# A minibinder against holo-[acyl-carrier-protein] synthase

The binder covers a largely helical surface of holo-[acyl-carrier-protein] synthase from an Armatimonadota bacterium, where a patch of aromatic and aliphatic side chains lies beside a rim of arginines. All structures and outcomes here are predictions from a structural model, plausible but not checked by experiment.

Target sequence: MVDGIGTDIIEIARVAAAIQRTRRFLPRVFTEAEVAYCQARGRPYQHYAGRFAAKEAVIKALGRAVPWRDIEILNDERGRPYCTLHGRASEIAAGRRFLISISHCELYSTATAVALVDEPAME

Starting binder, 89 residues: SPHDKIADLIDEFKELNPDLAAYADVFYTVVMVHDIPITEELISKMVKRALKIIEGASNYDELVKKLERFAELLRALEKEKQAEKAAKQ

Co-folded model of the target and the binder:
Amino acid sequence: MVDGIGTDIIEIARVAAAIQRTRRFLPRVFTEAEVAYCQARGRPYQHYAGRFAAKEAVIKALGRAVPWRDIEILNDERGRPYCTLHGRASEIAAGRRFLISISHCELYSTATAVALVDEPAME
Amino acid sequence: SPHDKIADLIDEFKELNPDLAAYADVFYTVVMVHDIPITEELISKMVKRALKIIEGASNYDELVKKLERFAELLRALEKEKQAEKAAKQ
């Protein structure tokens, strides 16, 4: 059952500038696995911006702020993004799962998050 | 740097208010992503205002709307700063 939806759009250049301005930005927002993935891409800042937009979308769909690093956006074998919640975000989500989609153009990254709640074990 | 000072103030707030830590980090990322040209004198005022918004929020939807409006204000200040820079050239 859908329990919420969130969307976000962000300028790639603004995320790039935040990352370049201080070494403290990346570790406050991204996990080591996310950094490794983005740095391996030909356009790292596009992927950072997409993940940032996805985390914002998850927060909006959840309706509560959670630690940025507790929302982990990685890619499966087919290259599709997926969301894993950790720590406090997992506790606050109370069993919710999130489906995400990320798109880019030259200047912007956008993401959508759909919060799903599983029905309790039915009869 | 002014950005490191903002991070320090946010970290101090989070230590005193762990139940609001995630919201303080949302504010931090808004400031960093918009790259607001602020002086050291204004850093404390901006952080104090945002943290007061966070402390006063009664529900998440209101908080998100206030932070989005704050982000729009920061963007408008950035556009104003860019226009002033262009006019001086």

At the start, the binder's helix 2 lies across target Phe25, Phe52 and Trp68 and reaches the loop from Ala65 to Pro67. Helix 1 runs along target Arg21, Arg24 and Arg28. Each step changes the binder and is compared with the parent, the best design so far.

## The rim at target Arg24 and Arg28

Step 1 is A7S, in helix 1, where binder Ala7 only grazes target Arg24 and Arg28. The variant ranks higher and becomes the parent. Ser7 rests against Arg24, and binder Asp25 gains packing with Arg28. A small polar side chain probably suits this charged rim better than a methyl group, although no new hydrogen bond appears.

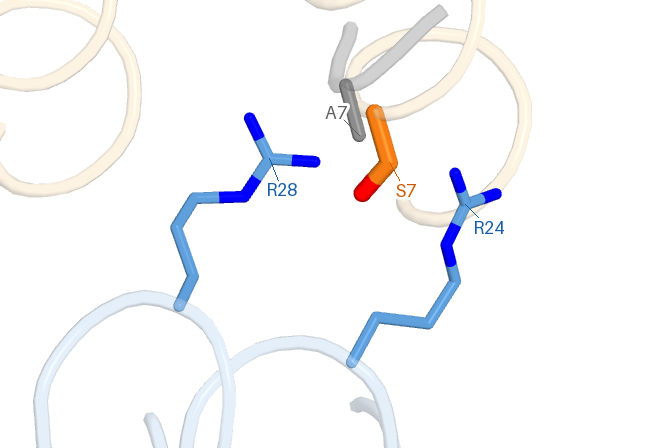
A7S beside target Arg24 and Arg28, with the old side chain gray, the new one orange and target residues blue. The close-ups each come from a single predicted structure, whose polar contacts are dashed; the text counts only contacts that most of the models share.

Step 2 combines D11S, A22S and Y28P. In the parent, binder Asp11 forms salt bridges with target Arg24 and Arg28, binder Ala22 sits against the target's Ala65, Val66 and Pro67, and binder Tyr28 lies on target Phe25 and Arg28. Predicted affinity falls sharply, and the changes are dropped. The model finds no reliable placement for the variant. Proline may distort helix 2, and serine cannot supply aspartate's charge, but the effects cannot be separated.

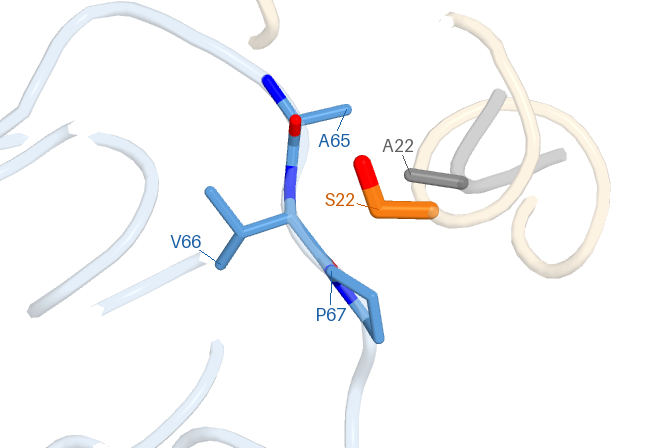
A22S, with the variant laid onto the parent's pose, near target Ala65, Val66 and Pro67.

## Helix 2, the following loop and the acidic flank

Step 3 brings D8Q, V33W and D35W. Binder Asp8 pairs with target Arg24, and binder Val33 touches target Ile10, Arg14, Phe25 and Phe52. Binder Asp35, in the loop after helix 2, both packs and forms a salt bridge with target Arg21. This design ranks lower and is set aside. Trp33 extends to target Val15 and Ala18, but Gln8 has no lasting contact and Trp35 keeps only the packing. Binder Asp11 also loses its bridge to Arg24, while binder Asp4 gains one. The added nonpolar contact may not repay the loss of acidic groups.

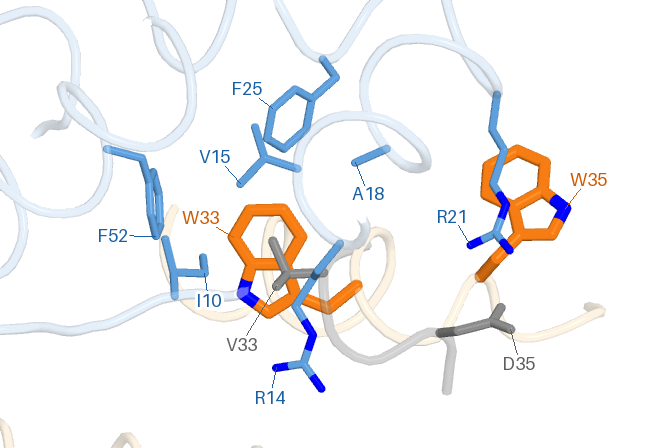
V33W and D35W among target Ile10, Arg14, Val15, Ala18, Arg21, Phe25 and Phe52.

In step 4, D35F alone replaces the aspartate paired with target Arg21. The modelled interface deteriorates, so the parent stands. Phe35 hardly reaches the arginine and has no charge to offer it. A ring seems a poor substitute for this close polar contact.

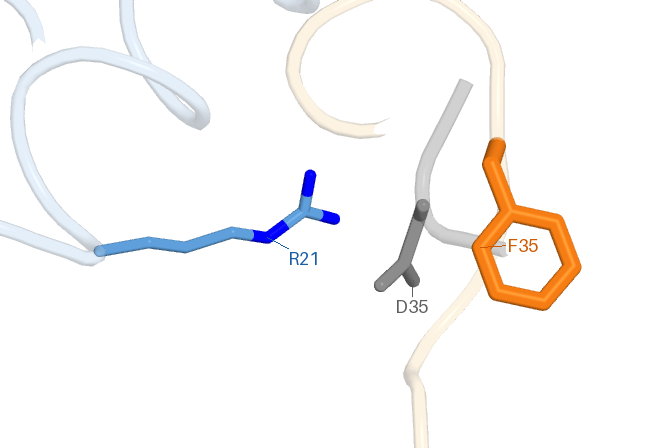
D35F next to target Arg21.

Step 5 is T29Y, in the middle of helix 2, where binder Thr29 nestles against target Phe25, Phe52 and Trp68. The variant is expected to be a much weaker binder and is not kept. Its position on the target becomes uncertain. One possibility is that, in this parent, the patch cannot accommodate a long side chain tipped with a hydroxyl, which needs a polar partner when buried.

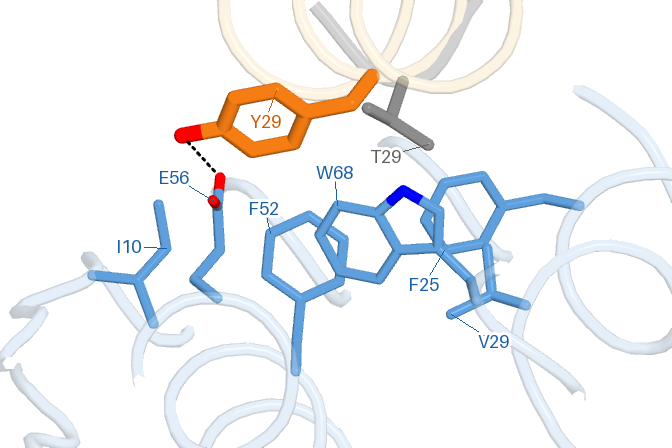
T29Y with target Ile10, Phe25, Val29, Phe52, Glu56 and Trp68.

Step 6 changes three binder aspartates through D8E, D11S and D25S. Asp8 bridges to target Arg24, Asp11 to Arg24 and Arg28, and Asp25 both bridges to and packs against Arg28. The result ranks far lower and is discarded. No dependable pose emerges. The serines remove the acidic partners of Arg28, a plausible cause, though no single change is isolated.

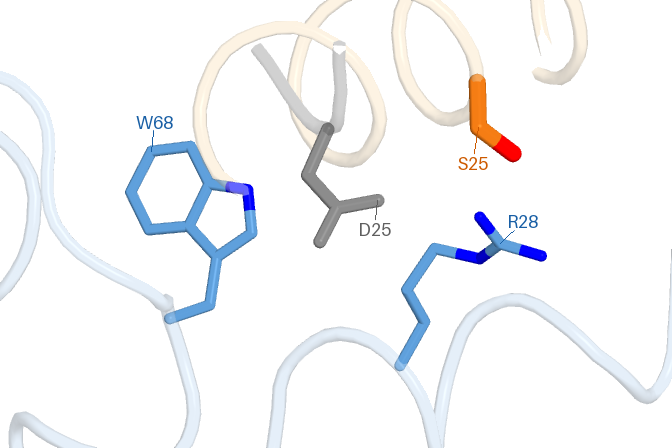
D25S, with the variant superposed on the parent's pose, beside target Arg28 and Trp68.

With D35E, step 7 lengthens the acidic side chain that lies against target Arg21. Predicted affinity falls, and Asp35 stays. Glu35 preserves the salt bridge but loses the packing. Taken with D35F, this suggests that charge alone is not enough and that aspartate's short reach matters in this pose.

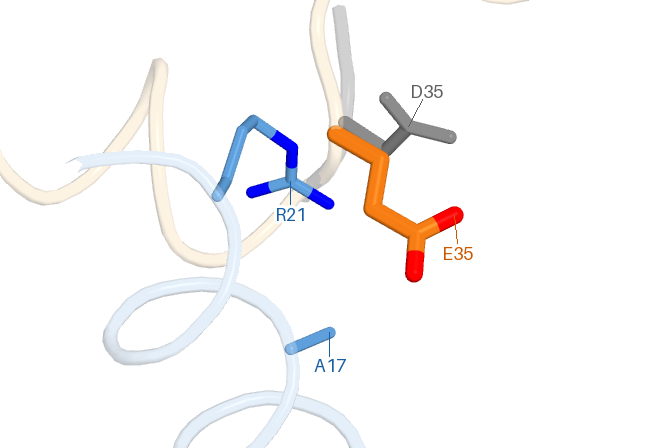
D35E near target Ala17 and Arg21.

Step 8 makes D4E, Y28E and D35Y. Binder Asp4 hydrogen-bonds to target Thr22, binder Tyr28 covers target Phe25 and Arg28, and binder Asp35 pairs with target Arg21. The modelled interface deteriorates badly, and none of the three is retained. The model cannot settle on a binding position. Losing Tyr28's flat packing surface may compound the cost already seen for replacing Asp35.

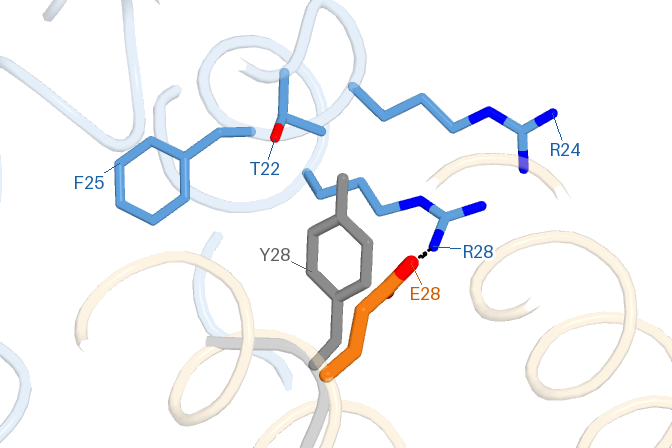
Y28E with target Thr22, Arg24, Phe25 and Arg28.

Step 9 alters the end of helix 2 with M32F, V33K and H34R. Binder Met32 touches target Ala18, Thr22 and Phe25 and makes a backbone hydrogen bond with Arg21. Binder Val33 sits on target Ile10, Arg14, Phe25 and Phe52, while binder His34 just brushes Arg14. The variant ranks lower, leaving the parent in place. The binder shifts, and Lys33 and Arg34 both form salt bridges with target Asp8 and Glu56. However, Arg34 comes close to the like charge of target Lys60, Phe32 keeps only Ala18, and helix 1 loses contacts along the rim. The new ion pairs apparently do not make up for these costs.

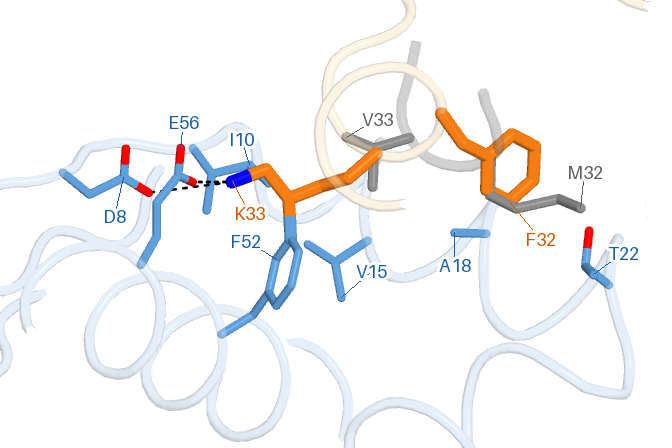
V33K and M32F among target Asp8, Ile10, Val15, Ala18, Thr22, Phe52 and Glu56.

Step 10 joins I10L, A22S and T29Y. Binder Ile10 is marginally in contact with target Arg28, binder Ala22 meets the target loop at Ala65 to Pro67, and binder Thr29 lies on the aromatic patch. Predicted affinity drops steeply, and the set is abandoned. Again the pose is unresolved. T29Y does this by itself, so the step says little about the other two changes.

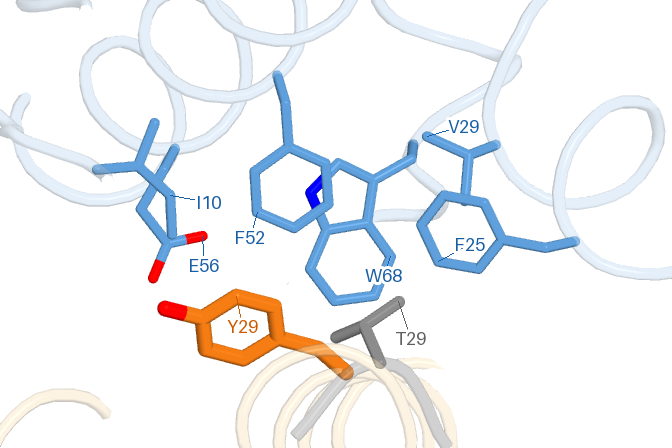
T29Y surrounded by target Ile10, Phe25, Val29, Phe52, Glu56 and Trp68.

## Helix 4 and the face of helix 2

Step 11 is K65E, a charge reversal in helix 4 at a lysine with no persistent target contact. The design ranks far higher and takes over as the parent, carrying A7S and K65E. Glu65 makes no lasting contact either, but the pose shifts. Binder Asp19 now forms salt bridges with target Arg64 and Arg88, and binder Val26 packs against target Ile59. Binder Asp4 loses its hydrogen bond to target Thr22, binder Asp11 loses its bridge to target Arg28, and binder Lys14 is no longer close to that arginine's like charge. A more negative binder may suit this basic surface, but local contacts do not explain how the change produces the shift.

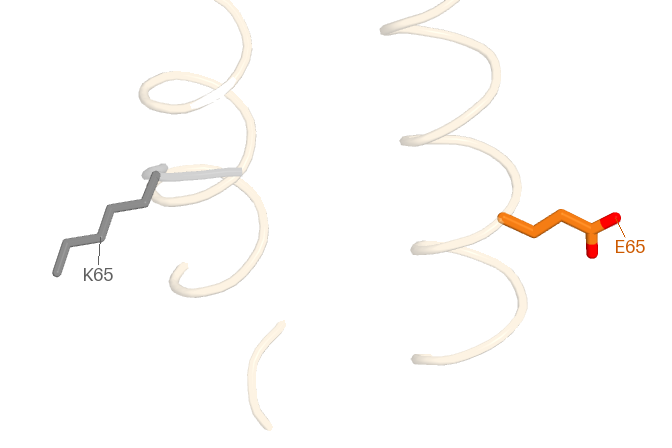
K65E, with the old binder laid onto the new pose and no target residue near enough to draw.

Step 12 tries T29S. In the current parent, binder Thr29 packs with target Phe25, Phe52 and Trp68 and hydrogen-bonds to Arg28 and Trp68. The ranking is essentially unchanged, and threonine stays. Ser29 gives up Phe25 and Arg28 but keeps Phe52 and the Trp68 hydrogen bond, and binder Asp25 gains a hydrogen bond to Trp68. Threonine's methyl group appears dispensable.

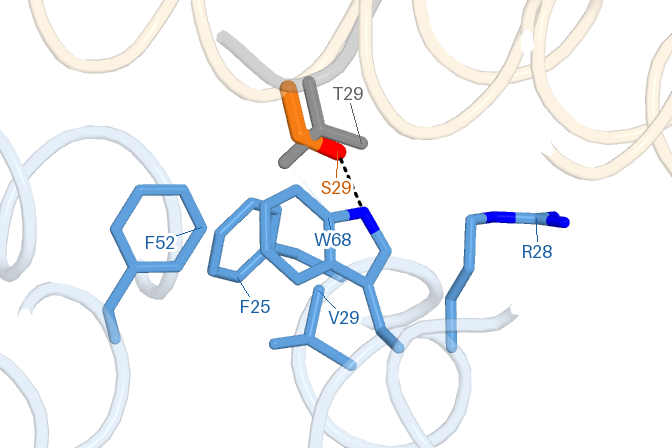
T29S with target Phe25, Arg28, Val29, Phe52 and Trp68.

In step 13, K81V replaces another helix 4 lysine that has no regular contact with the target. Predicted affinity holds level, and the change is not adopted. Val81 also stays clear of the target. Removing a positive charge is evidently not enough at every position to repeat the effect of K65E.

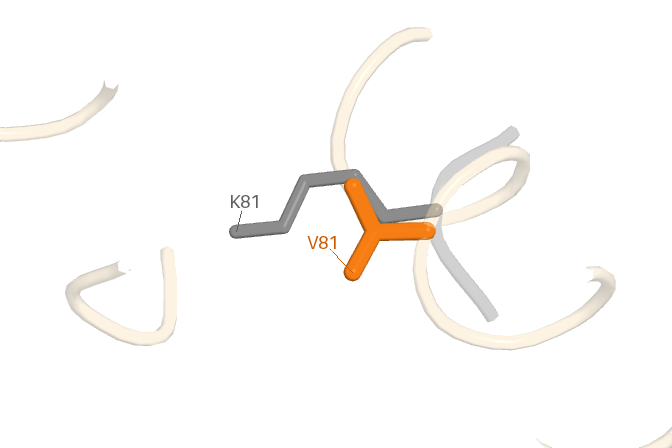
K81V, with no target residue close enough to be shown.

Step 14 combines D8A, Y23F and M32Y. Binder Asp8 bridges to target Arg24, binder Tyr23 touches target Ala65, and binder Met32 rests on target Phe25. The variant ranks about the same, so the parent continues. Phe23 keeps the Ala65 contact, and Tyr32 lies against target Ala18 and Arg21 in place of Phe25. Ala8 loses touch with the target, and binder Asp11 also lets go of Arg24. Either these bridges matter little in this pose or the other changes offset their loss.

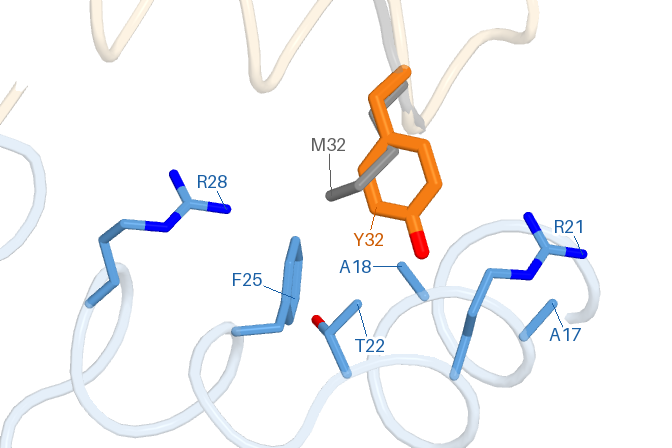
M32Y near target Ala17, Ala18, Arg21, Thr22, Phe25 and Arg28.

## Around target Arg21 and Trp68

Step 15 is E84L, in helix 4, where binder Glu84 makes only glancing contact with target Arg21. The modelled interface neither improves nor deteriorates appreciably, and glutamate remains. Leu84 finds no steady partner, which suggests that this peripheral position contributes little in this parent.

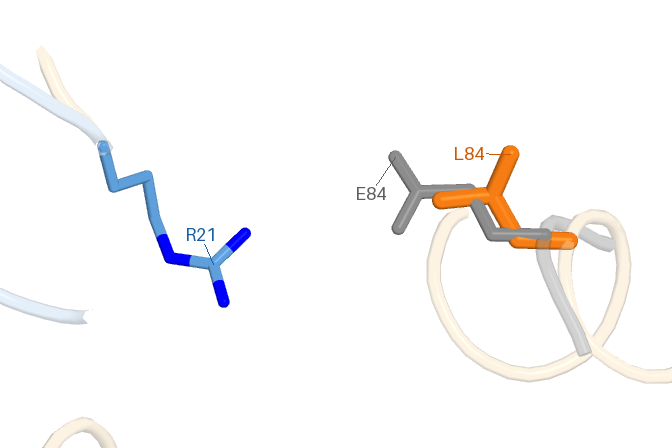
E84L and target Arg21.

Step 16 brings H3D, V30I and V31T. Binder His3 leans on target Arg21, binder Val30 packs against target Glu56 and Trp68, and binder Val31 has no consistent target contact. The variant is expected to be a stronger binder and becomes the parent. Asp3 keeps the packing with Arg21 and adds a salt bridge. Binder Glu80 also pairs with that arginine, and binder Met32 packs against it, while binder Thr29 loses target Phe25. Ile30 retains valine's partners, and Thr31 stays off the interface. Better charge matching around Arg21 is a likely explanation, though none of the changes is tested alone.

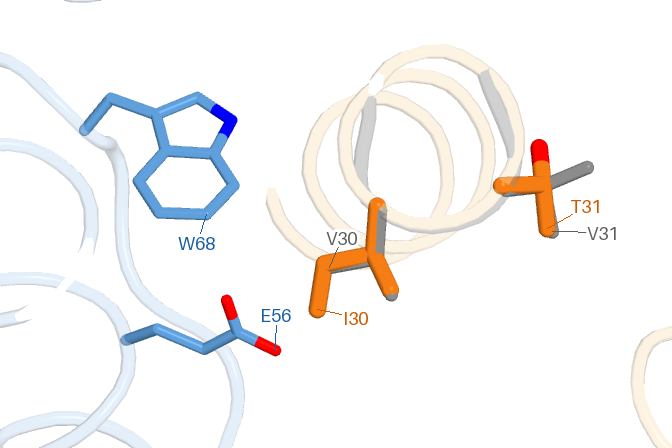
V30I and V31T with target Glu56 and Trp68.

Step 17 is T29F. Binder Thr29 here hydrogen-bonds to target Arg28 and Trp68 and packs with Phe52 and Trp68. Predicted affinity is about the same, and the parent is retained. Phe29 trades the hydrogen bonds for broader packing across target Phe25, Arg28, Val29, Phe52 and Trp68. Since a ring fits here, bulk alone is unlikely to explain the T29Y result. Tyrosine's hydroxyl may be responsible, or the different parent and pose.

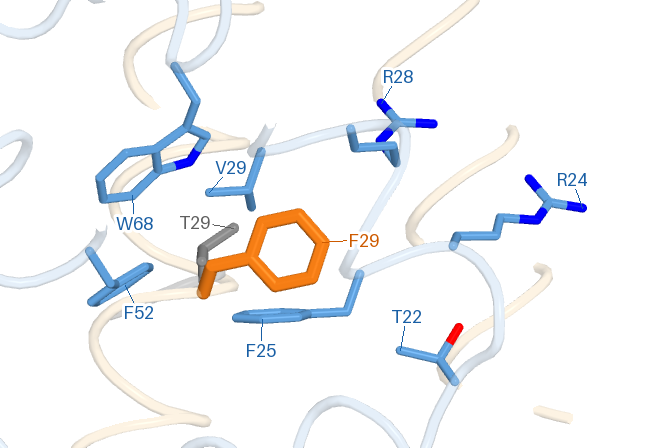
T29F among target Thr22, Arg24, Phe25, Arg28, Val29, Phe52 and Trp68.

## The whole interface

The best design comes from step 16 and carries H3D, A7S, V30I, V31T and K65E. It ranks far higher than the start, and its interface is predicted with confidence.

Final binder: SPDDKISDLIDEFKELNPDLAAYADVFYTITMVHDIPITEELISKMVKRALKIIEGASNYDELVEKLERFAELLRALEKEKQAEKAAKQ

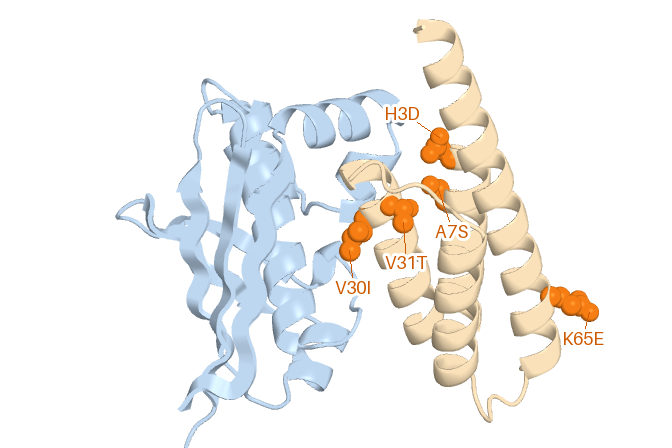
The final complex, with the target pale blue, the binder pale orange and side chains that differ from the start as orange spheres.

The predictions favor a mostly nonpolar helix 2 face flanked by acidic side chains. Binder Val26, Thr29, Ile30, Met32 and Val33 together cover target Ile10, Phe25, Phe52, Ile59 and Trp68, while binder Ala22 and Tyr23 meet the adjacent loop. Position 29 accepts threonine, serine or phenylalanine in the parents tested, and a small polar serine suits position 7.

Around that face, the modelled interface pairs carboxylates with target arginines: Asp3, Glu80 and Glu84 with Arg21, Asp8 and Asp11 with Arg24, Asp25 with Arg28, Asp19 with Arg64 and Arg88, and Asp35 with Arg14. The Arg24 pairs and Glu84 look the least essential. Glutamate is strongly favored over lysine at binder position 65, despite making no steady contact.

The predictions argue against tyrosine at position 29 and against replacing Asp35, both tested only before K65E shifts the pose. With less certainty, because the changes come in groups, they also disfavor removing binder Tyr28, stripping the acids that face target Arg28, and placing basic side chains at binder positions 33 and 34.